Engineer: The target is a DUF5615 domain-containing protein from the Bacteroidota/Chlorobiota group: MRVLVDAHLPKRLSEFLSTHEIESKHTLELPKKNATPDSEIIQTADQEERIVISKDRDFLDNYILDGSPEKLLIVSTGNINNQNLIRLFKNNLETLKSLFEENSVIEINEEEIRVHY

The starting design is a 67-residue minibinder: MRIIYLNQSFRARLIRAMEDLARVDGKDAREIAEALKRGEDAPALIREYARFHPSDRRALLAIARSQ

This is the structural model for those sequences.
Amino acid sequence: MRVLVDAHLPKRLSEFLSTHEIESKHTLELPKKNATPDSEIIQTADQEERIVISKDRDFLDNYILDGSPEKLLIVSTGNINNQNLIRLFKNNLETLKSLFEENSVIEINEEEIRVHY
Amino acid sequence: MRIIYLNQSFRARLIRAMEDLARVDGKDAREIAEALKRGEDAPALIREYARFHPSDRRALLAIARSQ
Repeated sequence: MRVLVDAHLPKRLSEFLSTHEIESKHTLELPKKNATPDSEIIQTADQEERIVISKDRDFLDNYILDGSPEKLLIVSTGNINNQNLIRLFKNNLETLKSLFEENSVIEINEEEIRVHY
Repeated sequence: MRIIYLNQSFRARLIRAMEDLARVDGKDAREIAEALKRGEDAPALIREYARFHPSDRRALLAIARSQ
């Protein structure tokens, strides 16, 4: 499982995933960093076979209309500190891995996991 | 943690929308509705229909996002 974490999520999340056998990039590692447009995030992720992880529902709209990114995790937690965000991922990481074997678009918040597509 | 699968509700709404469109200008929308009923891939069918019917893109997105 390989991921690209969007700039609106903390780099600390990307670092946590990397220590848990998930190859992770963060948008800050890209040449344009925080100025990277969504189209370049999508292109990079799909070329490198990475799941896009983002809070931005514009990626969901793009999946519906254009079929990209090929795999998307939407984080809909609202305001959340880094410790609780990392705990959320730690507690659900194996479930998310299993779900992405058969699904393309998943959403997670503190209450539930939603399988869109 | 609770896992909720949203795709059945979306499929049902999309079938209804395609049947409504089929009453007005019917062949493509009817074909999509029948493919949806057979269980074919709903995102792919939306994209196919929207490619030939771009004026419907906003309405189809609204259906896909309503959950």

Where do they meet?

Analyst: The binder's first strand pairs with the target's last, at Ile113 and Val115. Its third and fourth helices lie against the target's Asp61 to Gly67 stretch and terminal Tyr117. The structures and binding effects are all computed, and only experiments could confirm them. Each variant is compared with the reference, the best design so far.

Engineer: What does I46R do, in the binder's third helix?

Analyst: It makes a poorer predicted binder. Ile46 only grazes the target's Ile64, and with arginine the complex cannot be placed reliably. A charge may be unwelcome beside that nonpolar side chain.

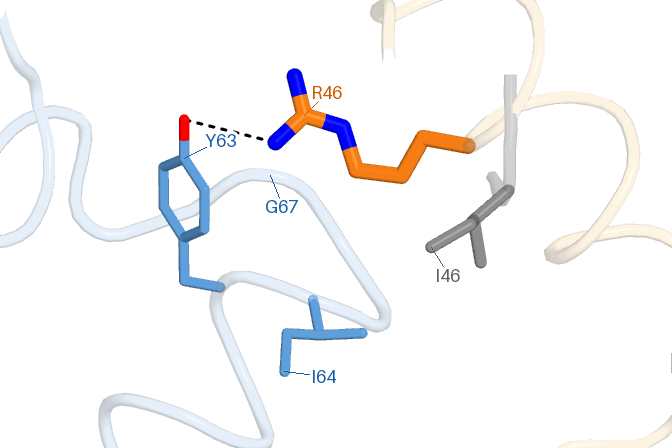
I46R near target Tyr63, Ile64 and Gly67, with the old side chain gray, the new one orange and target residues blue. Dashes in these pictures mark polar contacts in a single prediction; only those that persist from model to model count as bonds in the text.

Engineer: And R57W, in the fourth helix?

Analyst: The modelled interaction gets weaker. Arg57 rests on the target's Leu65, while the tryptophan variant has no dependable pose. A rigid ring may be a poor substitute for a flexible, charged chain there.

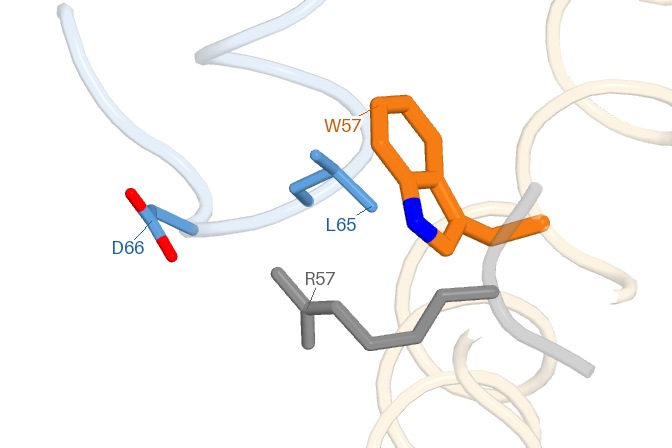
R57W with target Leu65 and Asp66.

Engineer: What about I46L with F52R?

Analyst: That variant is predicted to bind more tightly and becomes the reference. Leu46 packs against the target's Ile64, which isoleucine only brushed, while position 52 has no steady target contact before or after. The binder's Arg47 gains a hydrogen bond to Ile64's backbone, though its Pro43 loses touch with the target's Tyr63. Leucine's shape plausibly helps, but the changes cannot be credited separately.

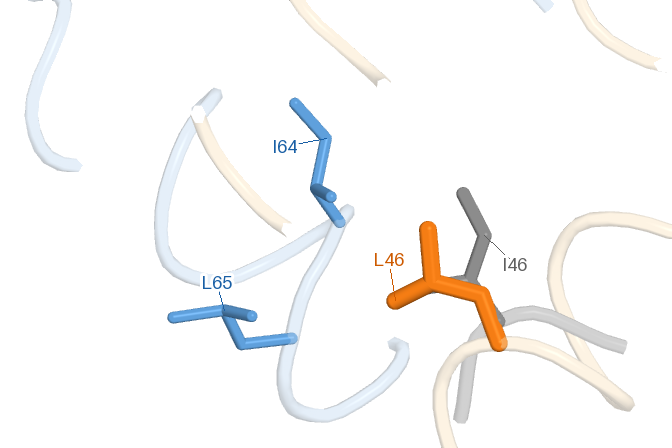
I46L with target Ile64 and Leu65.

Engineer: How do R47I and L61F fare together?

Analyst: They are predicted to be very damaging. The binder's Arg47 hydrogen-bonds to the backbone of target Tyr63 and Ile64, and its Leu61 lies against target Asp61, Ile64 and Leu65. No reliable pose remains. Isoleucine's side chain cannot make those bonds, although the bulkier phenylalanine could also contribute.

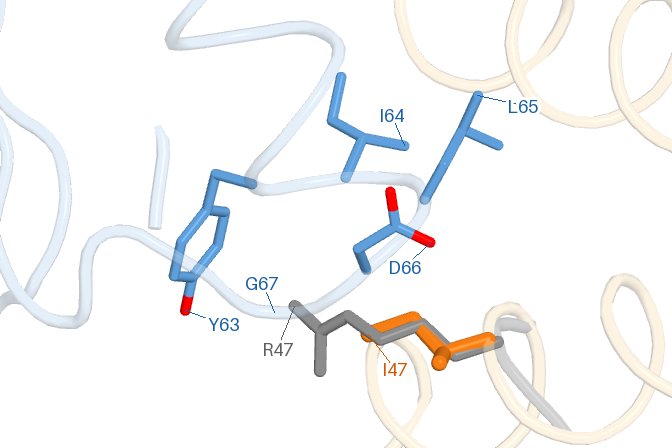
R47I, overlaid on the earlier design's pose, with target Tyr63 through Gly67.

Engineer: M1V with R57N?

Analyst: The pair is inferior by the score, and its placement is uncertain. The binder's Met1 nestles against target Asn92 and Glu110 through Ile113, and in this reference its Arg57 forms a salt bridge with target Asp66. Both replacements are shorter, and asparagine is uncharged, so either contact could suffer.

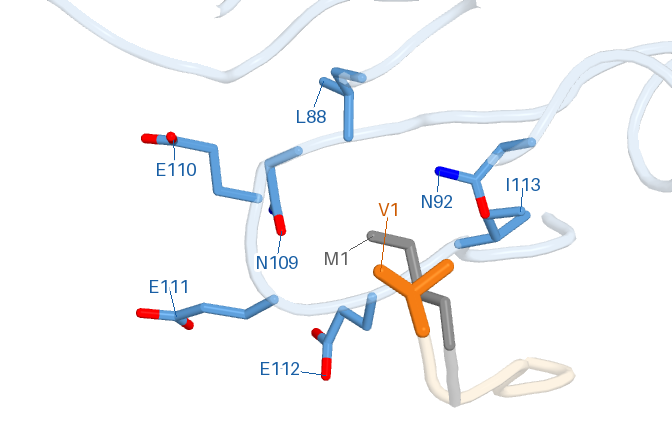
M1V with target Leu88, Asn92 and Asn109 through Ile113.

Engineer: What happens with I4P and R47E?

Analyst: Predicted binding is far weaker, with no trustworthy pose. The binder's Ile4 makes backbone hydrogen bonds to target Ile113 and Val115, and proline lacks the amide hydrogen that strand pairing uses. Glutamate at 47 cannot donate arginine's bonds and brings negative charge near target Asp66. Either might be enough.

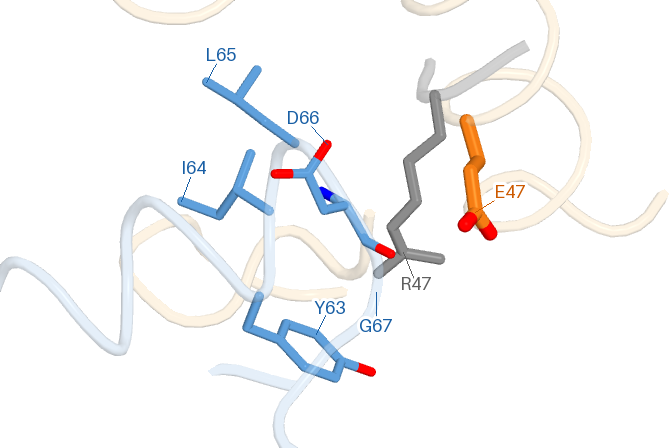
R47E, overlaid on the earlier design's pose, with target Tyr63 through Gly67.

Engineer: How about L61M and A64I, both in the fourth helix?

Analyst: They give a poorer predicted binder. Met61 keeps leucine's contacts with target Ile64 and Leu65 but loses Asp61. The binder's Ala64 touches target Ile64 and hydrogen-bonds through its backbone to Tyr117, whereas isoleucine makes no lasting contact. That suggests limited room, though both changes may matter.

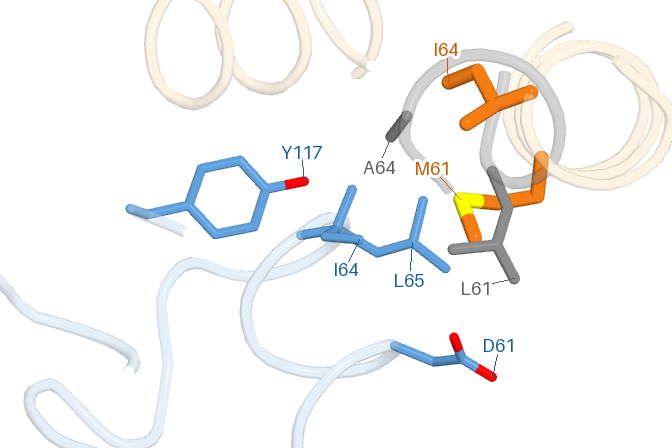
L61M and A64I with target Asp61, Ile64, Leu65 and Tyr117.

Engineer: And N7D with P43R?

Analyst: The modelled interaction weakens. The binder's Asn7 hydrogen-bonds to the backbone of target His116, which aspartate hardly reaches. Arg43 bonds to that backbone instead and keeps proline's contact with target Tyr117, but the binder's Arg47 loses its bonds to target Tyr63 and Ile64. The new bond apparently fails to repay the losses.

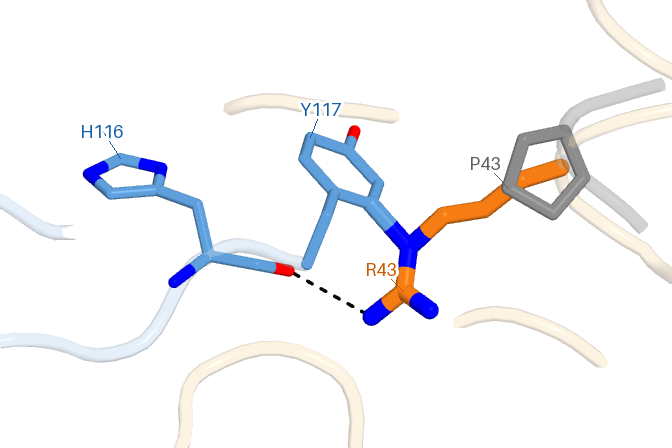
P43R with target His116 and Tyr117.

Engineer: What of L6I, just past the binder's strand?

Analyst: It is predicted to be tolerated, and the reference stays. Like leucine, isoleucine lies on target Arg114 and His116 and keeps the backbone bond to Val115. The binder's Asn7 adds a hydrogen bond to target Tyr117 without evident benefit.

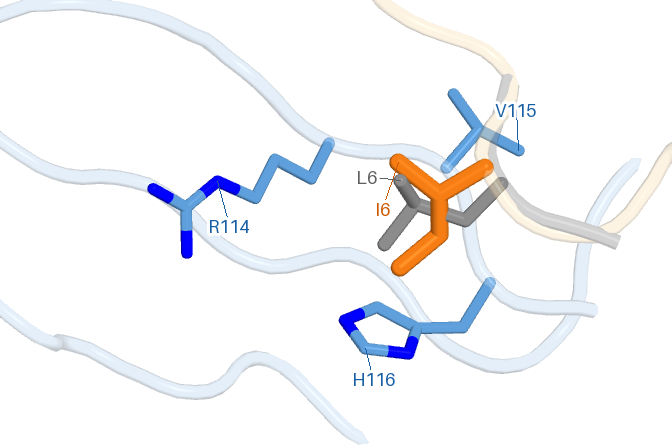
L6I with target Arg114, Val115 and His116.

Engineer: I3M together with R57S?

Analyst: This is a much poorer predicted binder, with no convincing placement. The binder's Ile3 lightly touches target Thr95, Leu99, Ile113 and Val115, and methionine is less inclined to form a strand. Serine at 57 gives up the charge that pairs with target Asp66. Their shares of the loss are unknown.

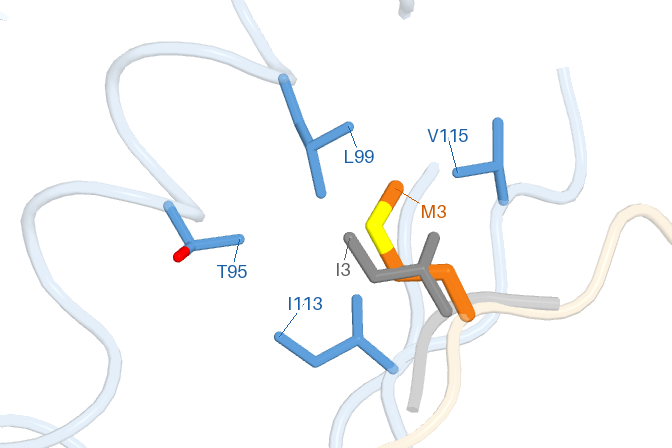
I3M with target Thr95, Leu99, Ile113 and Val115.

Engineer: What do P43Q and A64R do?

Analyst: The variant is inferior by the score. Gln43 stays on target Tyr117 and adds a hydrogen bond to the backbone of target Ile64. Arg64 touches both residues and bonds to Tyr117 and the His116 backbone, replacing alanine's backbone bond. These richer contacts don't explain the decline, though burying polar groups can cost more than their bonds return.

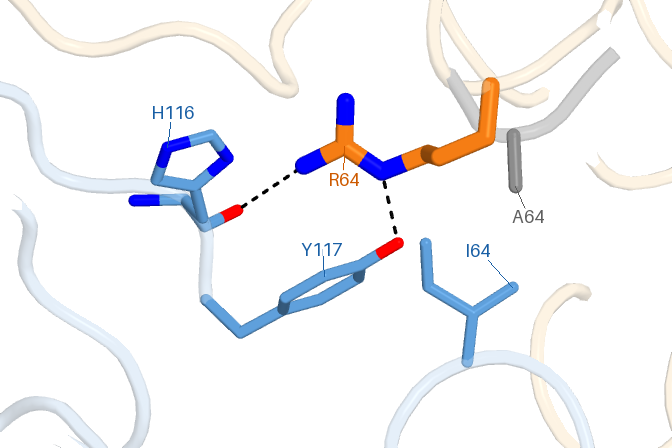
A64R with target Ile64, His116 and Tyr117.

Engineer: And I3L with Y5V, in the strand?

Analyst: They are predicted to bind more weakly. Leu3 settles on target Ile113 in place of isoleucine's scattered light contacts, and Val5 touches target Val115 as tyrosine did. The binder's Arg2 gains a backbone bond to target Glu111, while its Arg47 loses the bond to target Ile64. Perhaps the binder shifts slightly, but neither change is isolated.

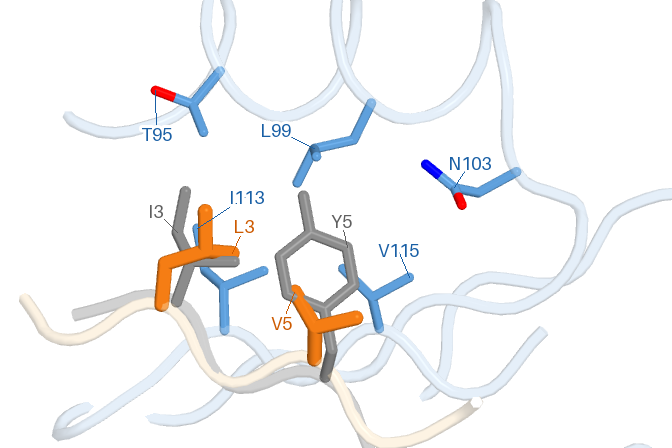
I3L and Y5V with target Thr95, Leu99, Asn103, Ile113 and Val115.

Engineer: What about R57I alone?

Analyst: It is predicted to be damaging. Isoleucine scarcely reaches target Leu65 and loses the salt bridge to Asp66. Together with the tryptophan result, this suggests the position needs arginine's reach and charge more than a hydrophobic surface.

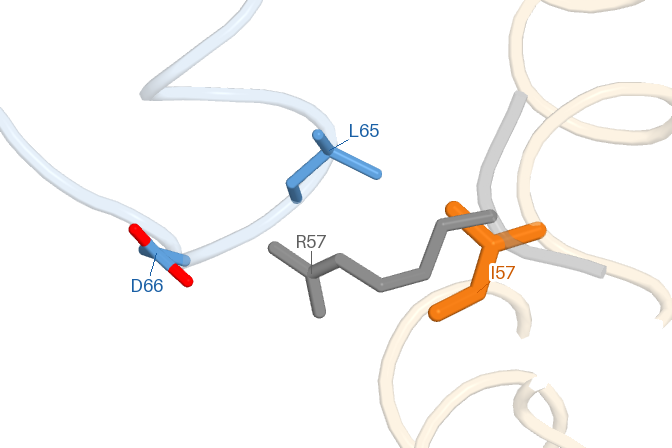
R57I with target Leu65 and Asp66.

Engineer: And its neighbor, D56Y?

Analyst: The modelled interaction gets stronger, and this becomes the reference. Neither aspartate nor tyrosine holds a steady contact with the target, so the contacts offer no explanation. An effect on the binder's own helix is possible.

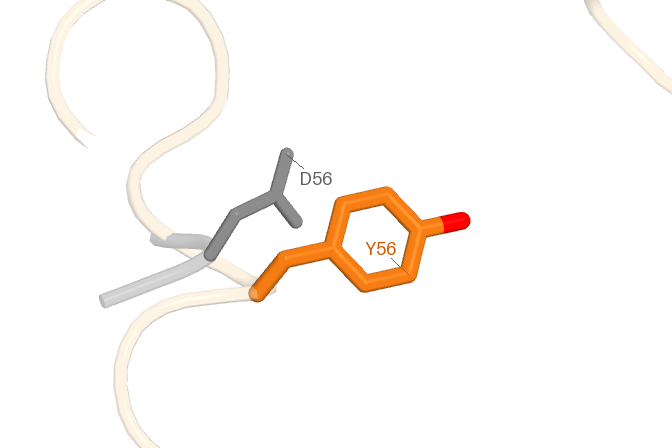
D56Y, with no target residue close enough to be drawn.

Engineer: How does P43L fare?

Analyst: It is a far better predicted binder and is carried forward. Proline touched only target Tyr117, whereas leucine spans Tyr63, Ile64 and Tyr117. The binder's Asn7 also packs against Tyr117 and regains its bond to the target's His116 backbone, absent in the preceding reference. Leucine likely fills a nonpolar patch that suits arginine and glutamine less, although both of those came with other changes.

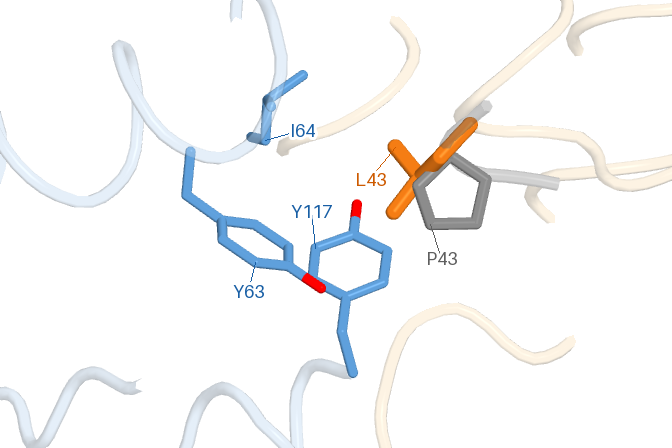
P43L with target Tyr63, Ile64 and Tyr117.

Engineer: What about L61F with A64L?

Analyst: The modelled interaction gets much weaker. Phe61 keeps target Asp61 and Leu65 but loses Ile64. Leu64 keeps neither of alanine's contacts, and the binder's Asn7 loses its bond to target His116. The added bulk may push the helix off the target.

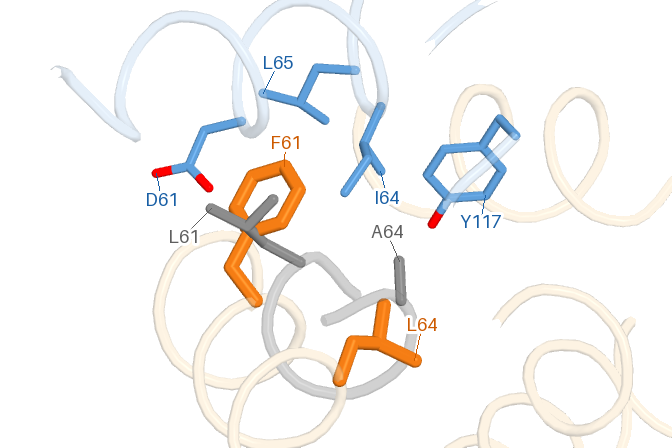
L61F and A64L with target Asp61, Ile64, Leu65 and Tyr117.

Engineer: F10L, in the first helix?

Analyst: The score is essentially unchanged, so the reference stands. Both side chains only skim target Tyr117, suggesting the ring adds little. The binder's Leu43 loses contact with target Ile64 at no clear cost.

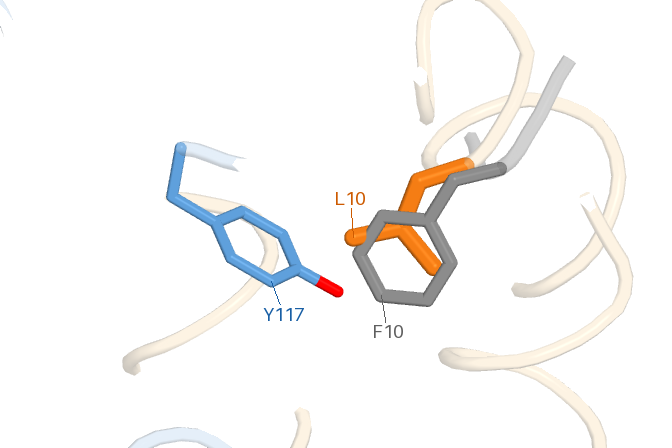
F10L with target Tyr117.

Engineer: And Y5F?

Analyst: It is predicted to be neutral and is not kept. Phenylalanine rests on target Val115 just as tyrosine does, so the hydroxyl appears dispensable.

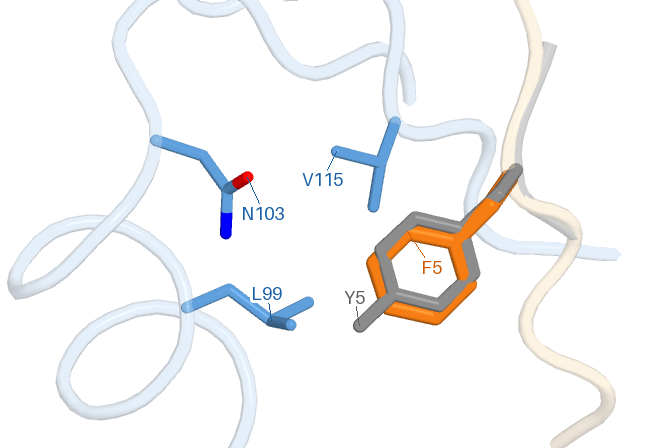
Y5F with target Leu99, Asn103 and Val115.

Engineer: What does A64L do by itself?

Analyst: It is predicted to bind far more weakly. Leucine only grazes target Ile64, and the backbone bond to Tyr117 disappears. The binder's Asn7 loses its bond to target His116, and its Leu43 slips off target Ile64. This change thus does severe predicted damage without L61F. Every variant with a larger residue here fares worse, consistent with a tight space.

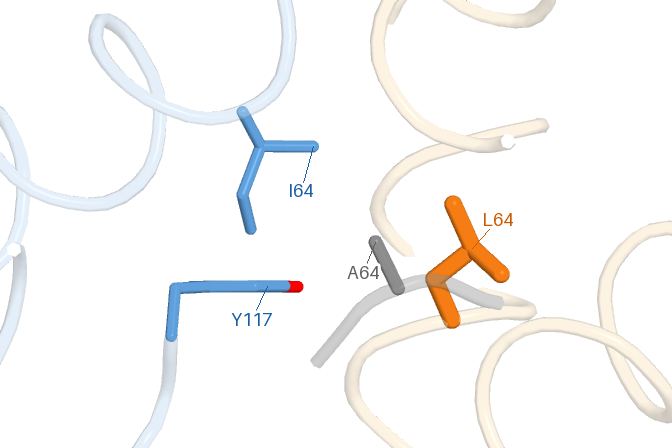
A64L with target Ile64 and Tyr117.

Engineer: Which design comes out best overall?

Analyst: The one carrying P43L, I46L, F52R and D56Y. It is a far better predicted binder than the start, with a confidently modelled interface: MRIIYLNQSFRARLIRAMEDLARVDGKDAREIAEALKRGEDALALLREYARRHPSYRRALLAIARSQ

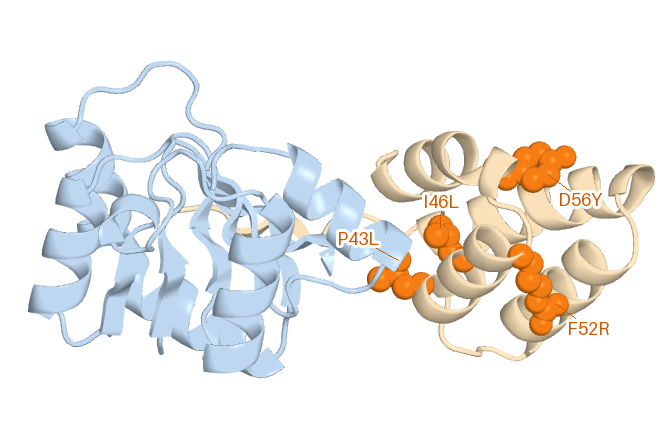
The final complex, with the target pale blue, the binder pale orange and side chains that differ from the start as orange spheres.

Engineer: So what does this target want from a binder?

Analyst: The predictions favor a strand paired with target Ile113 and Val115 through binder positions 2, 4 and 6, with Met1 and Asn7 making contacts at either end. They also favor nonpolar packing around the target's Ile64, from leucines at binder positions 43, 46 and 61 and a small alanine at 64. At the edge of that patch, Arg47 bonds to the target's backbone, Arg57 pairs with target Asp66, and Arg65, never varied, pairs with target Asp61. Tyr56 helps for reasons the contacts don't show, and positions 5, 6 and 10 accept conservative swaps.

The clearest things to avoid are bulk at binder position 64, arginine at 46 and replacing Arg57. Proline in the strand and the loss of Arg47 also look costly, though that evidence comes only from paired changes.